Minibinder variants against an HK97 gp10 family phage protein

The target is an HK97 gp10 family phage protein.

Target sequence: MSKPTDTAQFLEDLNGGAFISQIGHALSEVAAGVVDHGKAGKLVITLDITQIGESSQVKINHKLDYKVPTKRGTRSENTRLDTPMHVGTGGSITMFPEKHDQLFSREEAPISPRT

Starting binder sequence: PRPGEDSEERWRRLKRDAPLIQQGFHVLFEIFTRIQEGVTEDDLERPDRAFEEAMAELASRLSPSVFGLHMPPERMRKFRERFKRWMQEVKEAR

Here is the predicted structure of the unmutated complex.
Amino acid sequence: MSKPTDTAQFLEDLNGGAFISQIGHALSEVAAGVVDHGKAGKLVITLDITQIGESSQVKINHKLDYKVPTKRGTRSENTRLDTPMHVGTGGSITMFPEKHDQLFSREEAPISPRT
Amino acid sequence: PRPGEDSEERWRRLKRDAPLIQQGFHVLFEIFTRIQEGVTEDDLERPDRAFEEAMAELASRLSPSVFGLHMPPERMRKFRERFKRWMQEVKEAR
Repeated sequence: MSKPTDTAQFLEDLNGGAFISQIGHALSEVAAGVVDHGKAGKLVITLDITQIGESSQVKINHKLDYKVPTKRGTRSENTRLDTPMHVGTGGSITMFPEKHDQLFSREEAPISPRT
Repeated sequence: PRPGEDSEERWRRLKRDAPLIQQGFHVLFEIFTRIQEGVTEDDLERPDRAFEEAMAELASRLSPSVFGLHMPPERMRKFRERFKRWMQEVKEAR
């Protein structure tokens, strides 16, 4: 049975943890602004996922946009980066390959020495 | 978070560092893809050595400061364990 993407690990792997750090910073900024000014803030995460060539690999383009309420209006920030990832059976997205792709059978075939 | 760093300074640092960390992960992805395409018996039998060779290649292709941002000690430890689990899964599928 294939498993869905491990969301927590997937998010932590985006840009090696830099993305999740940016999100944490942004959440705190937005929350503080909302409390300080009694106005709504906003944070948007966009993931654009594209195939790398004709492989089972994808590029995750991840964008963070946030708006912090201020005394006079809002302050807006954004960042955009990408992270390549592997796609396993059933669409699981991981930074590490999940298994050695079918270079040898799952059946009992012996592994030949590499030339 | 750094001593004496206010919120705006922290955001600027996070924005400045992220493209450098991205550079490191693109190189690492290439290295792991090559390993995936040709896992050797030595990789399976000595996964710690295989991981260390991968990290040495990564370090040789990045500047010291970029490698440090990309692979702080705790991340290195977690990546080693994830790499070893990957090799064990390949070995068990044989």

All structures here are predicted, and every binding outcome is computed from them rather than measured.

1. Relative to the starting binder, which is the first baseline, F29→A with F79→R is predicted to weaken the association greatly. In helix 1 of the binder, F29 rests against target Q57, P84, M85 and H86, whereas alanine reaches only P84. In helix 5, arginine keeps the contact of F79 with target M95 but not F96. Both swaps remove an aromatic ring from a largely nonpolar surface, so either could be responsible.

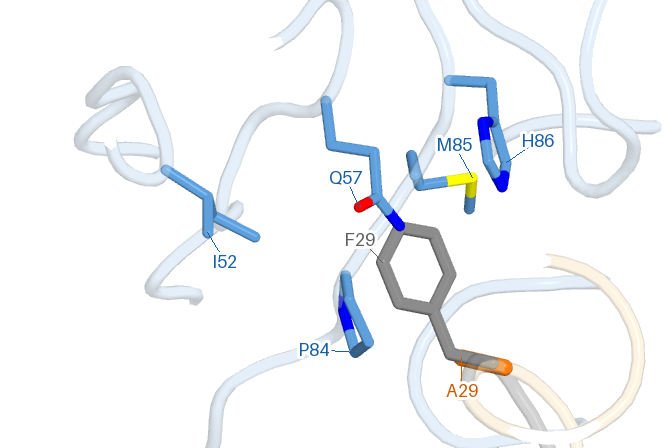
Binder swap F29→A, with the old side chain in gray, the new one in orange, and target residues including Q57, P84, M85 and H86 in blue. Each close-up shows one of several predicted models, with close polar atoms joined by dashes; the description keeps to bonds found in a majority of the models.

2. The variant carrying F29→L and R94→S is modelled as a worse binder than the baseline. Leucine still meets target Q57 and P84 but not M85 or H86, suggesting that a smaller hydrophobic group cannot cover the same patch as the ring. Serine, in a binder loop, gives up the contact of R94 with target F104. Neither swap is kept.

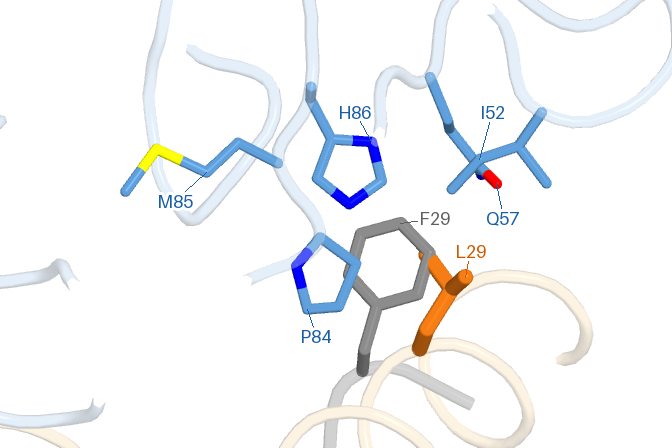
Binder swap F29→L beside target Q57, P84, M85 and H86.

3. In silico, A18→I with I21→Y should lower affinity sharply. In the baseline, both helix 1 residues adjoin target N15, binder A18 through a backbone hydrogen bond and I21 through packing. Larger side chains may crowd this close approach, but the variant cannot be placed reliably on the target, so there are no new contacts to test that idea.

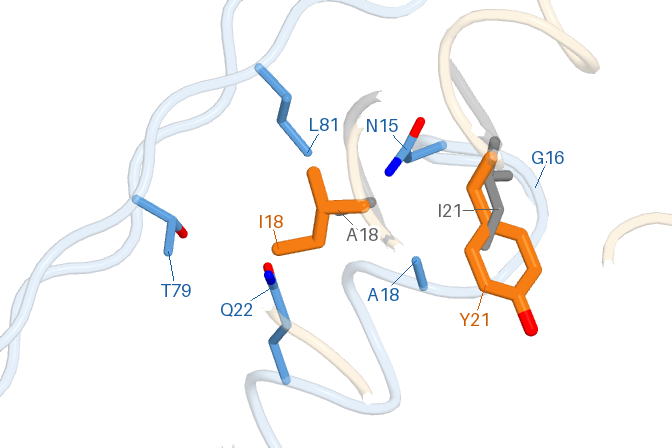
Binder swaps A18→I and I21→Y near target N15, G16, A18 and L81.

4. Were the binder to take on R10→V, S65→E and V90→I, the expected result would be an improvement in binding. Valine stays against target H25 without the arginine's hydrogen bond, and binder position 90 shifts from target H100 to K99. Position 65, in helix 4, has no lasting contact before or after. Binder S7 gains a backbone hydrogen bond to target H25, and binder E8 now meets target R75. The start of helix 1 may sit better, though no single swap can be credited. All three enter the baseline.

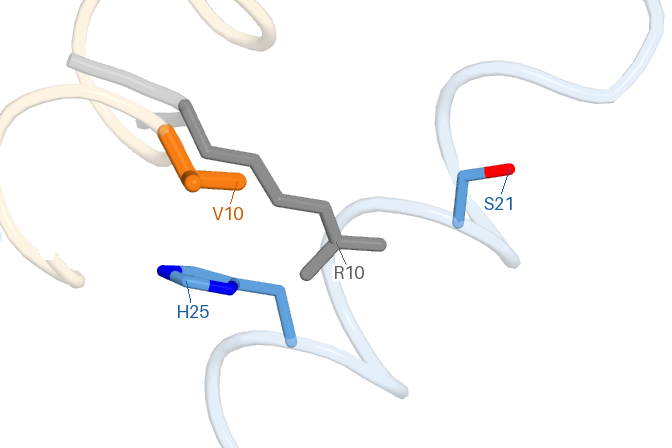
Binder swap R10→V beside target S21 and H25.

5. According to the model, combining L28→R, Q36→H and F83→L likely diminishes binding by a wide margin. Binder L28 lies against target M95, which the charged arginine only grazes. Histidine contacts target F96 and P97 but lacks the hydrogen bond from Q36 to the backbone of target E98, while leucine at 83 stays on F96. Poorer nonpolar cover of M95 is one plausible cause.

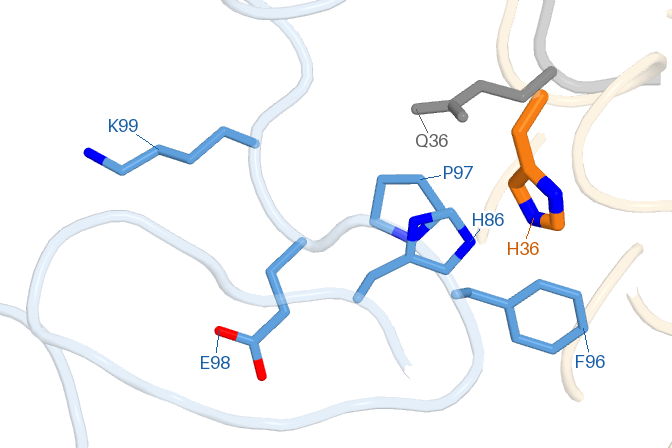
Binder swap Q36→H near target F96, P97 and E98.

6. Within the binding region, F29→E with F79→Y is predicted to disfavor binding strongly. Glutamate hydrogen bonds to target Q57 and still touches P84, but leaves M85 and H86. Tyrosine retains target F96 and loses M95. The new polar bond apparently does not repay the lost packing, and a charge may be costly where a ring sat before.

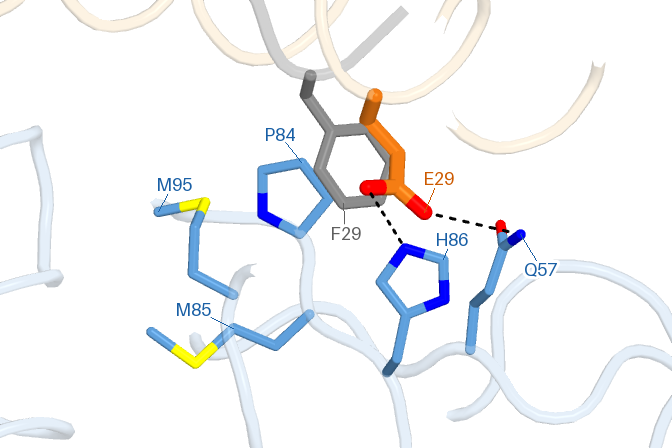
Binder swap F29→E among target Q57, P84, M85 and H86.

7. Relative to the baseline, R82→K with F83→V greatly weakens the computed association. In helix 5, binder R82 forms a salt bridge with target D13 and also lies along Q9 and F96. Lysine keeps only the salt bridge, while valine at 83 still reaches target F96. Arginine's length and flat tip may matter as well as its charge, although the smaller residue at 83 could also contribute.

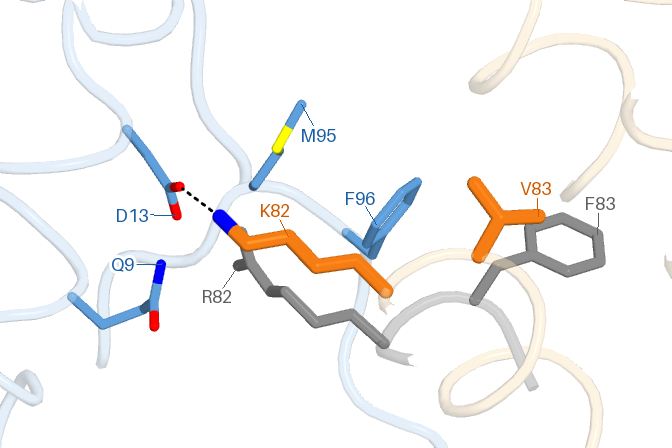
Binder swaps R82→K and F83→V near target Q9, D13, M95 and F96.

8. The variant with E8→Y and L14→Q is predicted to be a worse binder than the baseline. Tyrosine gives up a salt bridge with target R75, though it lies against E29, R75 and E77 and adds hydrogen bonds. Glutamine bonds to target S21 and stays beside Q22, but loses the leucine's contact with target H25 and its backbone bond to target Q22. Binder S7 also loses its hydrogen bonds to the target, so the added contacts seem not to offset those displaced.

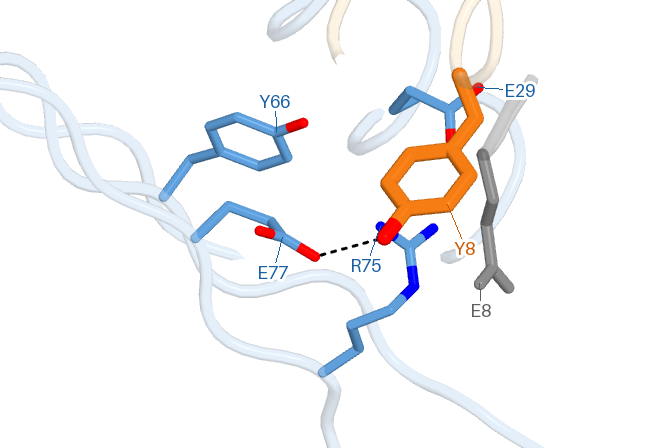
Binder swap E8→Y beside target E29, R75 and E77.

9. In silico, R75→L with I90→M should lower affinity substantially. Binder R75 sits against target G16, and binder I90 against target K99; each replacement only skims its partner. Farther away, binder E8 loses its salt bridge to the target's own R75. The fit appears to loosen along both helices, though the contacts do not show how swaps in helix 5 disturb helix 1.

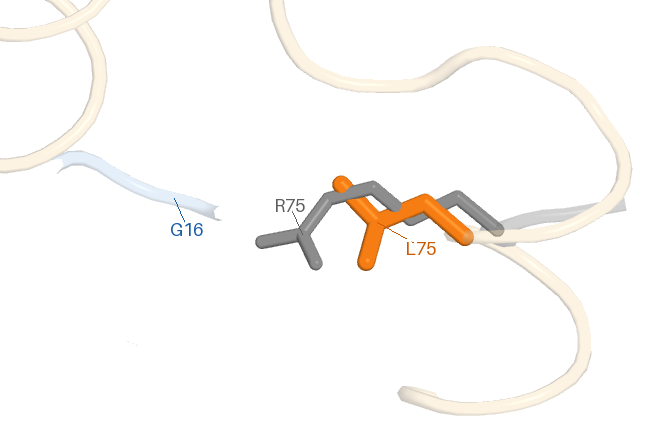
Binder swap R75→L next to target G16.

10. Were the binder to adopt W11→P and I21→M, the modelled result would be a large loss of binding. Binder W11 spreads across target Q22, H25, L64, Y66, E77 and T79 and hydrogen bonds to E77. Proline touches only H25 and, lacking a backbone NH, may also distort the helix. Methionine preserves the contacts of I21 with target G16 and A18, making loss of the tryptophan the likelier cause.

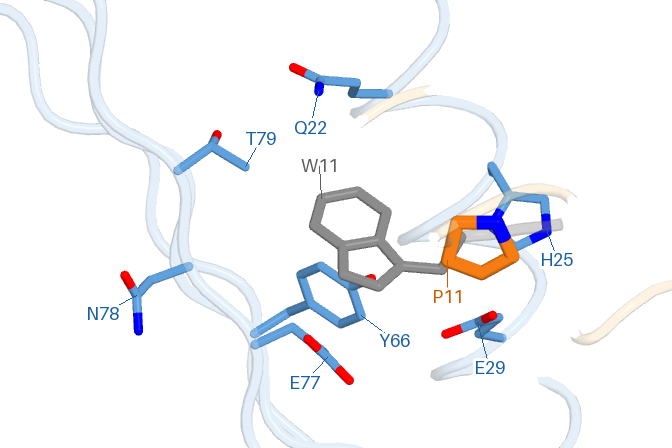
Binder swap W11→P facing target Q22, H25, Y66, E77 and T79.

11. From what the model says, Q22→H with R82→Y likely diminishes binding severely. Binder Q22 lies against target L81 and hydrogen bonds to both the backbone and side chain of D82, while binder R82 pairs with target D13. Histidine may not match the amide's geometry, and tyrosine has no positive charge. These remain inferences, since this round yields no dependable bound arrangement.

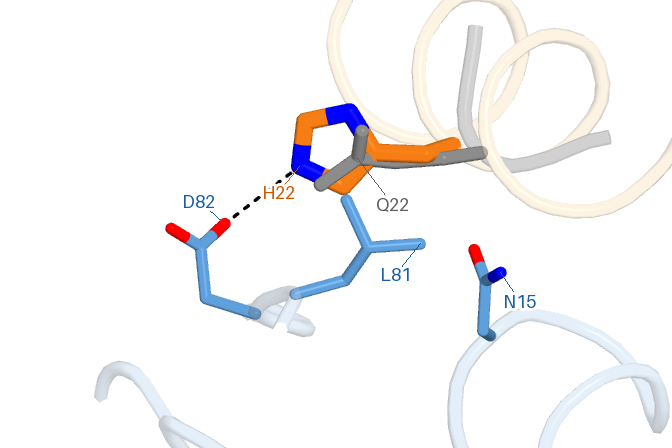
Binder swap Q22→H near target N15, L81 and D82.

12. At the interface, V10→E with F29→M is expected to disfavor binding heavily. Glutamate stays against target H25 and adds a hydrogen bond to it, and methionine reaches target Q57, P84, M85 and H86 just as F29 does. These contacts do not explain the loss. A flexible chain may fill the site less well than a flat ring, and binder S7 and E8 also shed contacts.

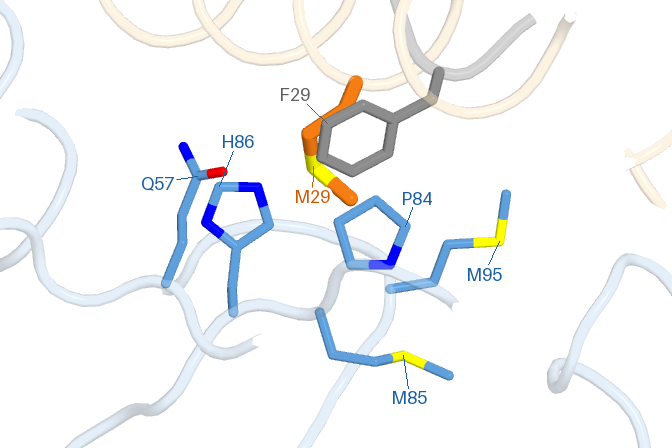
Binder swap F29→M among target Q57, P84, M85 and H86.

13. Compared with the baseline, A18→F with R82→L is predicted to weaken the association greatly. The variant has no trustworthy placement, so only the old contacts offer guidance. Phenylalanine adds bulk where the binder backbone bonds to target N15, and leucine cannot replace the salt bridge to target D13. Both readings agree with earlier rounds, but neither swap is tested alone.

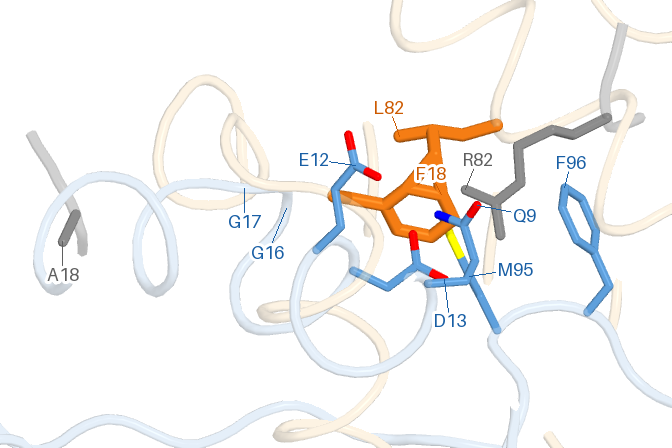
Binder swaps R82→L and A18→F, laid onto the earlier design's pose, with target Q9, D13, G16 and F96.

14. The variant bearing Q22→M and W86→I is modelled as a far worse binder than the baseline. Methionine touches target N15, D82 and T83 but lacks the glutamine's hydrogen bonds to D82. Binder W86 covers target F96 and P97 and bonds to the P97 backbone, whereas isoleucine retains only F96. At both sites, nonpolar contact alone seems a poor substitute for packing combined with a hydrogen bond.

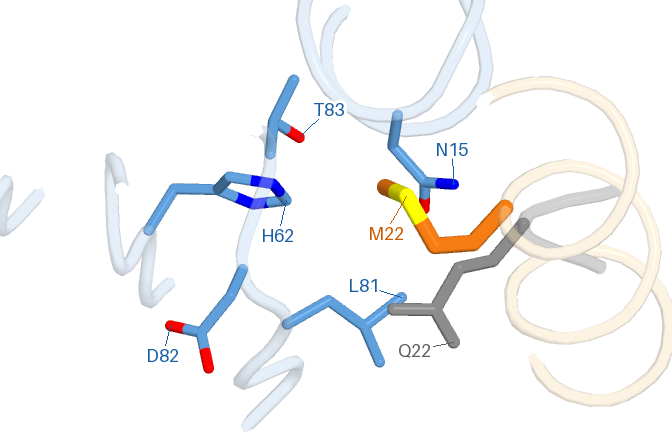
Binder swap Q22→M beside target N15, L81, D82 and T83.

15. In silico, S7→A with K15→R should lower affinity steeply. Alanine keeps the backbone bond to target H25 but has no hydroxyl to offer target E29. Binder K15 bonds to the backbone of target N78, whereas arginine merely brushes target Q22, E77, N78 and T79. Binder E8 loses its salt bridge too. Though conservative, these swaps may remove bonds that help position helix 1.

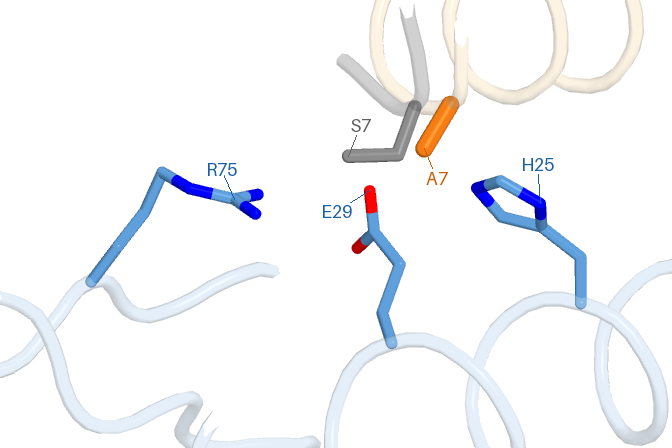
Binder swap S7→A near target H25, E29 and R75.

16. Were the binder to take on F25→Q and Q36→G, the predicted result would be improved binding. Glutamine keeps the contacts of F25 with target G16 and M95 but not T83 or P84. Glycine loses the bond to the backbone of target E98 and scarcely reaches P97 and K99. These local losses do not explain the gain. Elsewhere, binder H26 gains a bond to the backbone of target D82, and binder L14 and V39 meet target S21 and L103, respectively, so smaller side chains may let helix 1 settle differently. Both swaps are carried forward.

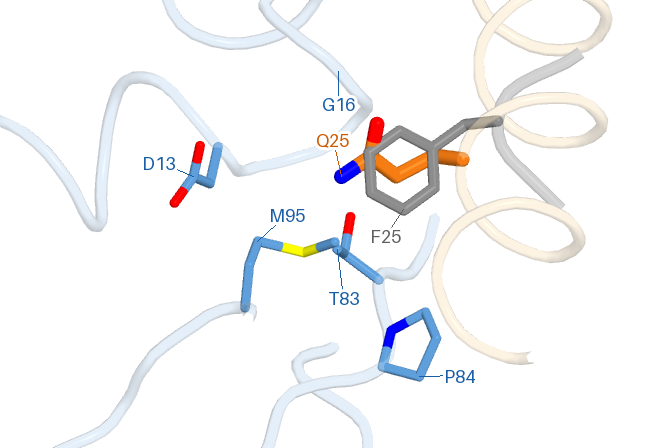
Binder swap F25→Q among target G16, T83, P84 and M95.

17. According to the model, V10→R with F79→I likely enhances binding. Arginine restores the hydrogen bond to target H25. Isoleucine contacts target M95 where the baseline's F79 meets F96, while binder F32 gains contact with M95 and binder F83 with F96. Since round 4 improves with the opposite swap at position 10, repacking around this target loop is a plausible explanation, though it is not isolated. Both swaps join the baseline.

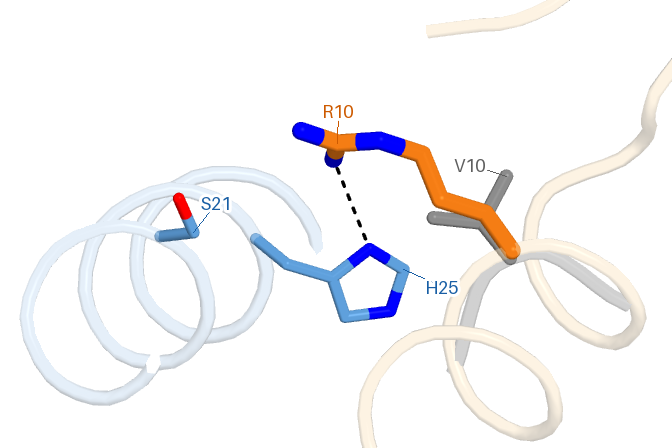
Binder swap V10→R beside target S21 and H25.

18. Within the binding region, the combination of L14→T, R82→T and I90→L is predicted to disfavor binding strongly. Threonine at 14 still touches target Q22 but loses S21 and H25. Threonine at 82 retains target F96 without the Q9 contact or the D13 salt bridge. Leucine at 90 reaches target K99, which I90 no longer steadily does, but this apparently cannot offset two shortened side chains. The baseline stands.

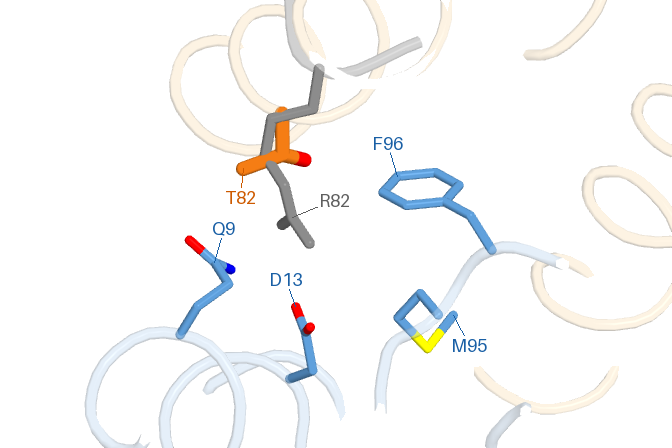
Binder swap R82→T near target Q9, D13, M95 and F96.

The best design overall comes from round 17 and is predicted to bind far better than the start, with a confidently modelled interface. It carries F25→Q, Q36→G, S65→E, F79→I and V90→I, with position 10 back at arginine.

Final binder sequence: PRPGEDSEERWRRLKRDAPLIQQGQHVLFEIFTRIGEGVTEDDLERPDRAFEEAMAELASRLSPEVFGLHMPPERMRKIRERFKRWMQEIKEAR

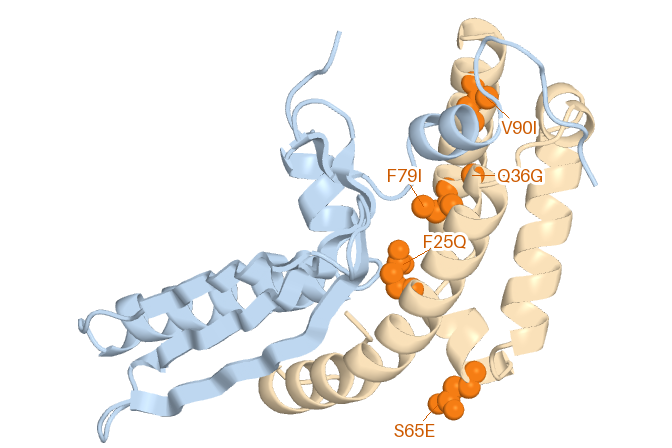
The whole final complex, with the target in pale blue, the binder in pale orange and side chains that differ from the start as orange spheres.

Against this target, the predictions favor an interface carried by binder helices 1 and 5, although every preference is inferred from swaps made in combination. Early in helix 1, they favor a hydroxyl at position 7 for target E29, tryptophan at 11 across target H25, Y66 and E77, and leucine at 14 against target S21, Q22 and H25. Further along, they favor a small residue at 18 beside target N15, glutamine at 22 and histidine at 26 bonding to target D82, and phenylalanine at 29 over target Q57 and P84 to H86.

In helix 5, the favored residues are arginine at 75 by target G16, arginine at 82 for target D13, and hydrophobic I79, F83 and W86, which join binder F32 around target M95 to P97. Bulk is not needed everywhere, since binder positions 25 and 36 accept glutamine and glycine together. The predictions argue against enlarging binder position 18, replacing the rings at 11, 29 or 86, substituting R82 even with lysine, or giving up the hydrogen bonds of binder S7 and Q22.